Designing a minibinder against an ArsR-type helix-turn-helix protein

The surface this binder covered was largely helical and rich in leucine and isoleucine, with aromatic and charged side chains among them. It belonged to the HTH arsR-type domain-containing protein of Acidihalobacter aeolianus, and the binder was a three-helix design of 67 residues. Nothing here was measured: every structure and outcome came from computational prediction.

Target sequence: MSRALKSLAHPLRLALLDTLGDKEMSTKELQQQVGSTQQNVLQHLGILHDGGWVARRRIGPSYIYRANTTGTTEVYELIKDIIYPS

Starting binder: MSEERKKRIRKEVKELLNEVKEDLGKMSPEDIKLFIRVLKRFIREEFGDGEVTEEALKALDEVAEEL

In the starting model, the binder's first helix lay against target L5, L78 and I82. Its second ran from target P11 and L14 past W53 to Y76 and I79, and its third touched target I83. Each candidate was built on the best design so far, the incumbent, and compared with it. All changes refer to the binder.

Candidate 1. For E19→D/I43→K, the predicted binding outlook was strongly negative. In the first helix, the shorter D19 still touched target S2 but lost glutamate's hydrogen bond to its backbone. In the second, K43 lay against target I79, as isoleucine had, and reached I83. Binder E46 also lost its hydrogen bond to the backbone of target G71. A charge among hydrophobic side chains may have been costly, though neither change was tested alone.

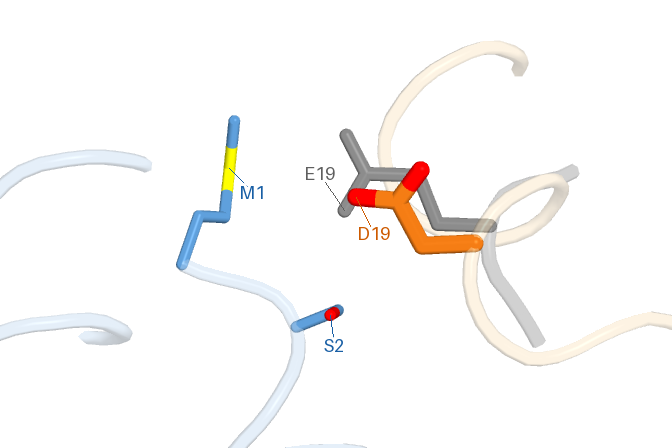
E19→D beside target M1 and S2, with the old side chain in gray, the new one in orange and target residues in blue. These views use one predicted model apiece and draw its polar contacts as dashes; some don't hold up in repeat predictions, and the text doesn't count them.

Candidate 2. In silico, the affinity of F47→W/V52→W declined relative to the incumbent. W47, at the end of the second helix, met the same target residues as phenylalanine: Y76, I79, K80, I83 and Y84. W52, in the third helix, stayed on target I83. The larger rings found no new partners, but the contacts alone did not explain the decline.

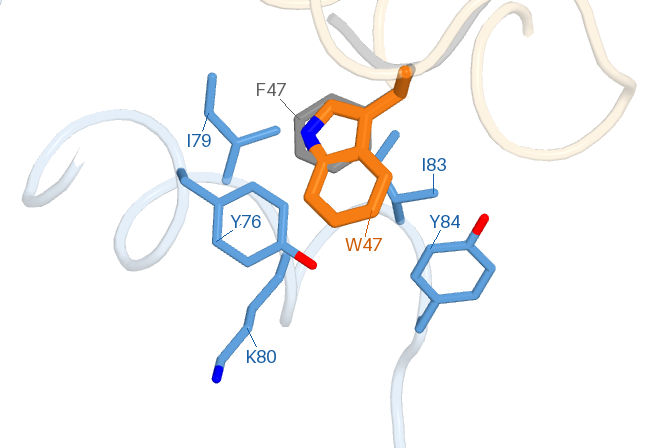
F47→W among target Y76, I79, K80, I83 and Y84.

Candidate 3. With L34→A/F35→E, predicted binding deteriorated sharply, and the model could not place the binder with confidence. These second-helix neighbors had covered a mostly nonpolar patch, L34 on target L14 and D18, and F35 on target L8, A9 and L14. Shrinking one and charging the other probably removed much of that hydrophobic fit.

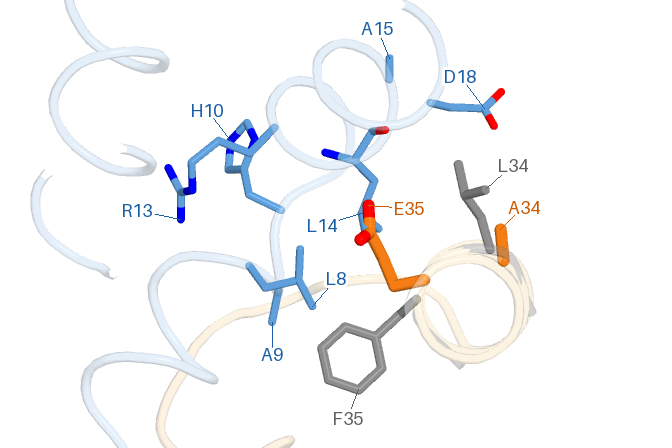
L34→A/F35→E laid onto the earlier design's pose, near target L8, A9, L14 and D18.

Candidate 4. L16→N/E19→Q left the binder about as potent as before in the prediction. In the first helix, L16 had touched target L5, L78 and I82, whereas asparagine kept only L5. Q19 preserved the hydrogen bond to the backbone of target S2, suggesting that this bond needed no charge. Position 16 seemed forgiving despite its hydrophobic surroundings.

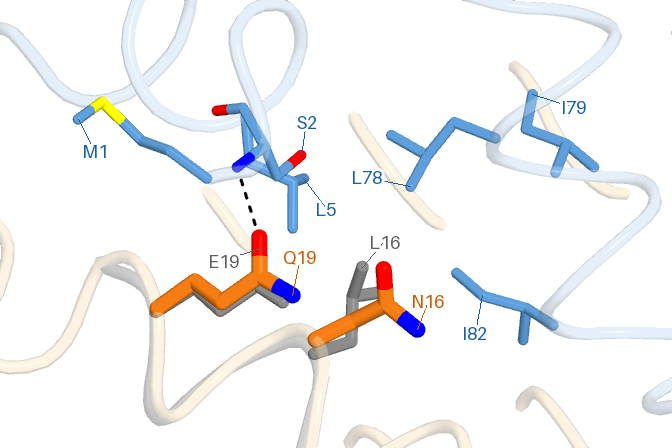
L16→N/E19→Q near target S2, L5, L78 and I82.

Candidate 5. The computed outlook for L16→I/F42→Y was neutral. I16 held on to target L78 and I82 but let go of L5. In the second helix, Y42 kept phenylalanine's contacts with target W53 and T69, trading N68 for T70 and V75. A ring with a hydroxyl apparently suited this partly polar site about equally well.

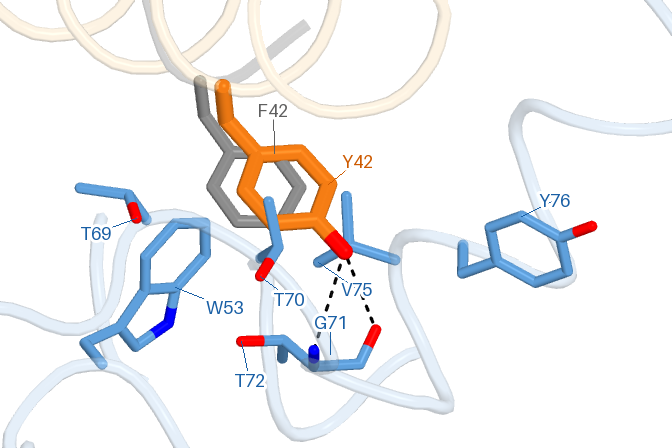
F42→Y near target W53, T69, T70 and V75.

Candidate 6. The modelled affinity of E12→F/M27→W fell far below the incumbent's. E12, in the first helix, had only grazed target I82, while F12 lay against D81, I82 and P85. In the following loop, W27 added target H10 and L14 to methionine's partners, A9 and P11. Broader contact did not account for the result, although either bulky ring might have fitted awkwardly.

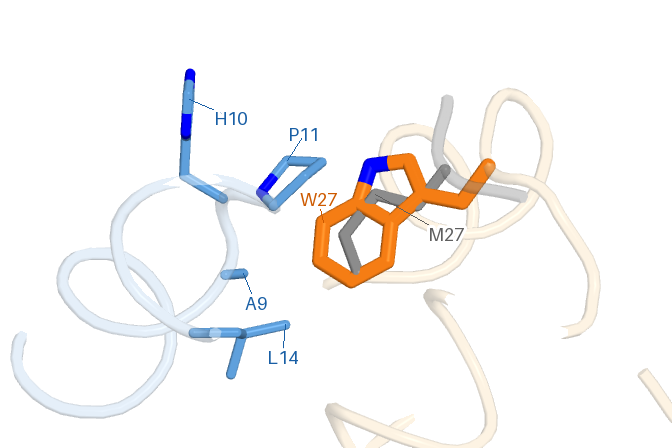
M27→W beside target A9, H10, P11 and L14.

Candidate 7. For L16→W/E46→K, predicted binding was essentially unchanged. W16 retained leucine's partners and added target I79. In the second helix, K46 stayed against target Y76, with its backbone hydrogen-bond partner switching from G71 to T70. Binder R41 gained a salt bridge to target D22 and a hydrogen bond to the backbone of G21. Position 46 thus appeared to accept either charge.

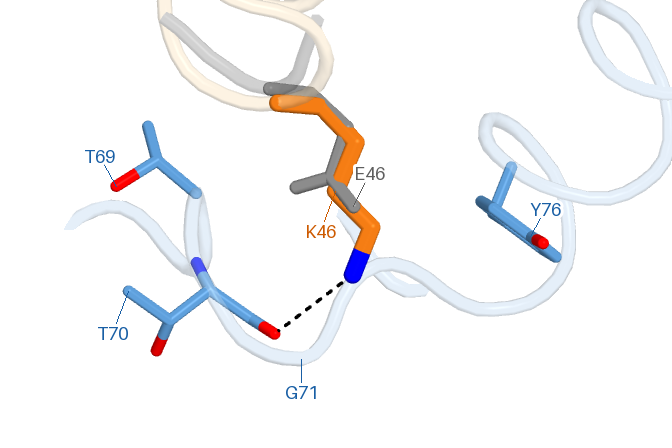
E46→K near target T70, G71 and Y76.

Candidate 8. F35→V/I43→V was predicted to make the binder far less potent, and no reliable pose emerged. Both changes kept hydrophobic character but cut side-chain volume, where F35 had met target L8, A9 and L14 and I43 had met target I79. The valines were probably too short at one or both sites.

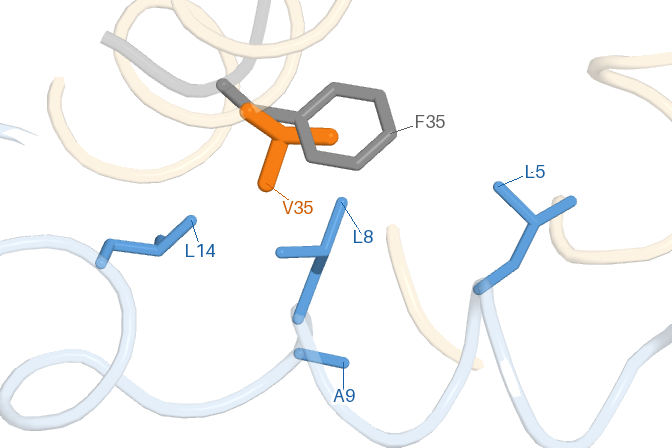
F35→V near target L5, L8, A9 and L14.

Candidate 9. V38→L/F42→I had a neutral binding outlook in the model. In the second helix, V38 had touched target L8 and L14, and the longer leucine met L17 instead. I42 kept target W53 but lost N68 and T69. Together with the earlier tyrosine, this suggested that position 42 could take a sizeable, mostly nonpolar side chain with or without a ring.

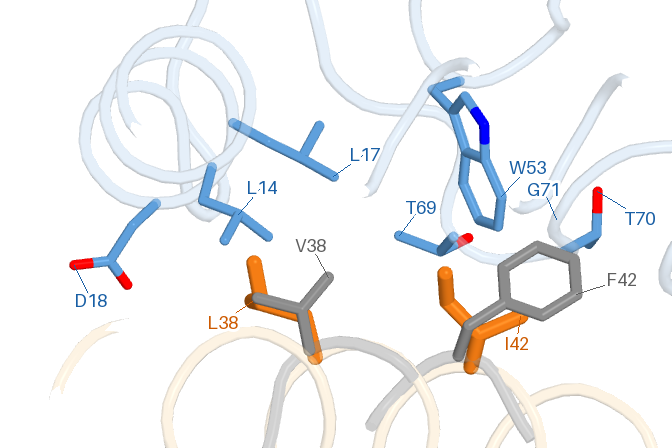
V38→L/F42→I near target L14, L17, W53 and T69.

Candidate 10. In silico, I9→G/V13→E had much lower affinity than the incumbent, and the binder shifted on the target. In the first helix, I9 had brushed target I82, while glycine made no lasting contact. V13 had rested on I82, whereas E13 met target L78 and sat close to the similarly charged D81. Repulsion, or a helix loosened by glycine, could have driven the move.

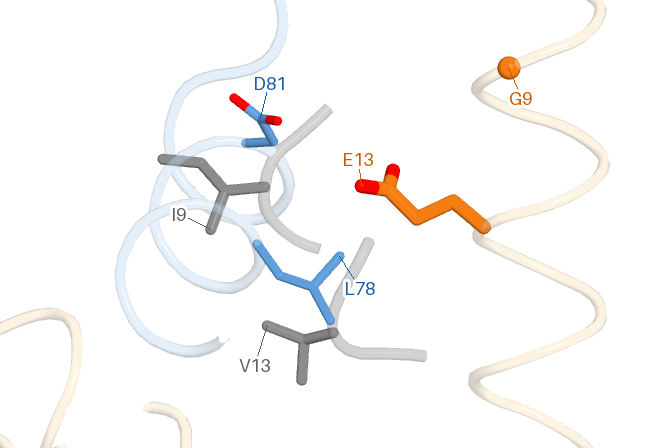
I9→G/V13→E near target L78 and D81, with the old binder laid onto the new pose.

Candidate 11. With E19→L/E46→N, predicted binding improved. L19 gave up the hydrogen bond to target S2 and settled against L5, a natural partner for leucine. N46 stayed on target Y76 and hydrogen-bonded to the backbone of T69 instead of G71. Binder D23 gained a salt bridge to target K6, and binder F35 picked up target L5 as binder L39 lost it. Either change could have been responsible, and both were carried forward in the new incumbent.

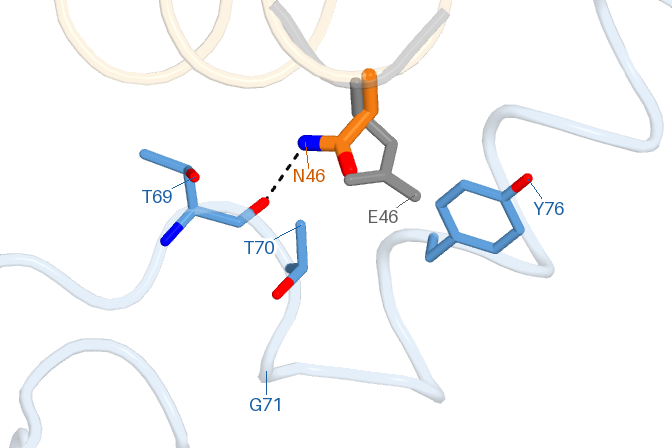
E46→N near target T69, G71 and Y76.

Candidate 12. E12→K/F47→M made the binder less potent in the prediction. K12 left target I82 for D81 and P85, forming a salt bridge with D81. M47 kept most of phenylalanine's partners but lost target Y76, as did binder F42. Thinner packing on that tyrosine may have outweighed the new charge pair, though lysine could itself have been a poor fit.

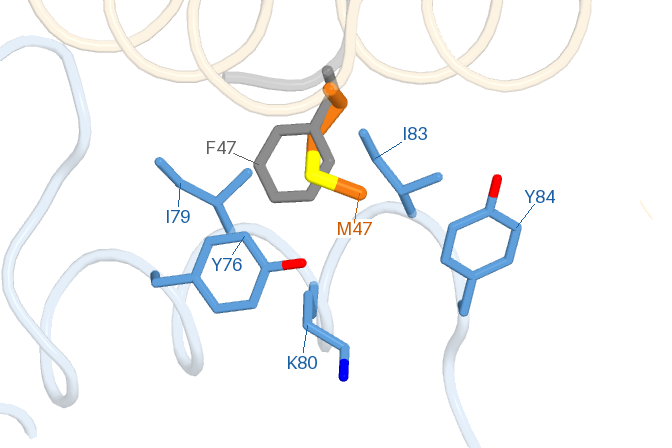
F47→M among target Y76, I79, K80, I83 and Y84.

Candidate 13. The predicted outlook for R8→V/F35→Y was neutral. R8, in the first helix, had only skimmed target D81, I82 and P85, and valine made no persistent contact. Y35 kept the packing on target L8, A9 and L14, while its contact with L5 became a hydrogen bond to that residue's backbone. Unlike glutamate and valine, tyrosine preserved the aromatic ring, which was plausibly what this patch needed.

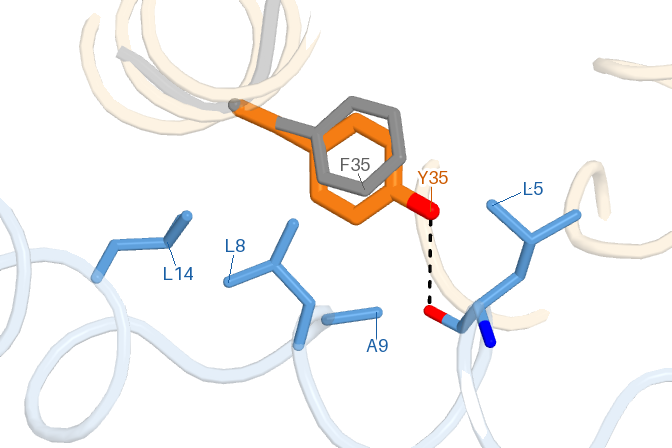
F35→Y beside target L5, L8, A9 and L14.

Candidate 14. The computed affinity of V20→S/L34→Y dropped far below the incumbent's. V20, in the first helix, had nestled against target L5, K6 and A9, but the small, polar serine hardly reached L5. Y34 kept target L14 and lost D18. The salt bridge from binder D23 to target K6 vanished too, as did binder F35's contact with L5. Weaker packing at either position was a plausible cause.

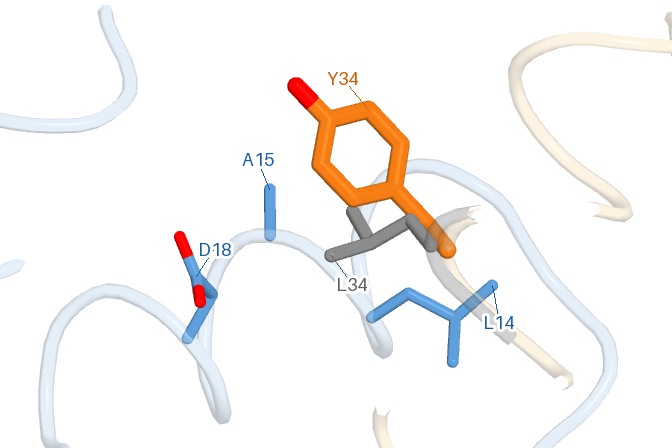
L34→Y near target L14, A15 and D18.

Candidate 15. For R8→I/V52→A, modelled binding held steady. I8, like valine before it, found no stable partner on the target. A52 still touched target I83 despite its smaller size, although binder L19 lost target L5. Neither the arginine nor the valine seemed essential.

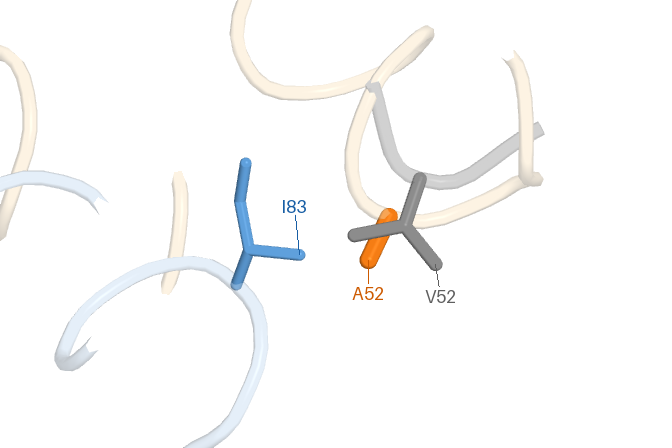
V52→A beside target I83.

Candidate 16. E12→G/V52→K was predicted to make the binder more potent. G12 only grazed target I82, where glutamate had packed, and binder V13 lost that contact. K52 kept target I83 and extended to Y84, while binder A56 also came against I83. Lysine's long, flexible chain may have lain along this edge better than valine, alanine or tryptophan, but removing the side chain at position 12 could also have helped. Both changes were kept.

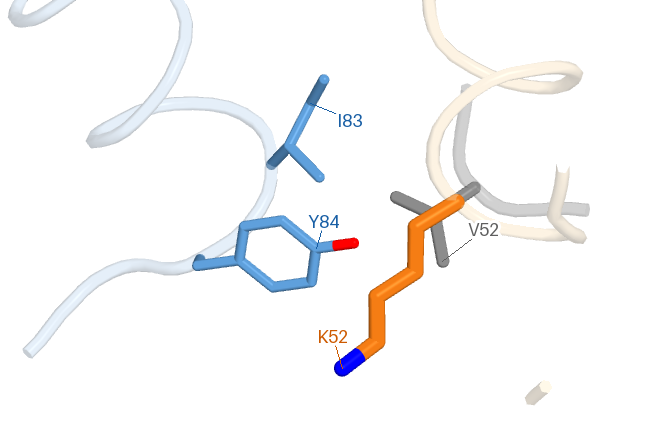
V52→K beside target I83 and Y84.

The best design overall was candidate 16, carrying E12→G/E19→L/E46→N/V52→K. It was predicted to bind better than the starting design, with a confidently modelled interface.

Final binder: MSEERKKRIRKGVKELLNLVKEDLGKMSPEDIKLFIRVLKRFIRENFGDGEKTEEALKALDEVAEEL

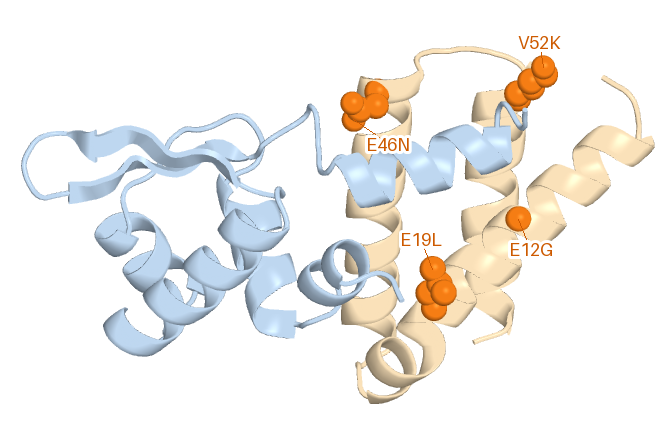
The whole final complex, with the target in pale blue, the binder in pale orange and side chains that differ from the start as orange spheres.

Because changes always came in pairs, the preferences at individual positions remained inferences. The predictions favored a hydrophobic core of well-fitted side chains: binder V20, L34 and an aromatic residue at 35 over target L5, L8, A9 and L14, and binder I43 and F47 over target Y76, I79 and I83. Positions 16, 38 and 42 contributed packing but accepted substitutes, and position 8 seemed to matter little.

Around that core, the predictions favored leucine at binder position 19 against target L5, asparagine at 46 by the backbone of target T69, glycine at 12, and lysine at 52 along target I83 and Y84. The final model also paired binder D23, R37 and R41 with target K6, D18 and D22, respectively. They argued against charging or shrinking core side chains, placing an acid near target D81, and adding large rings at binder positions 12, 27, 34, 47 or 52 simply to cover more surface.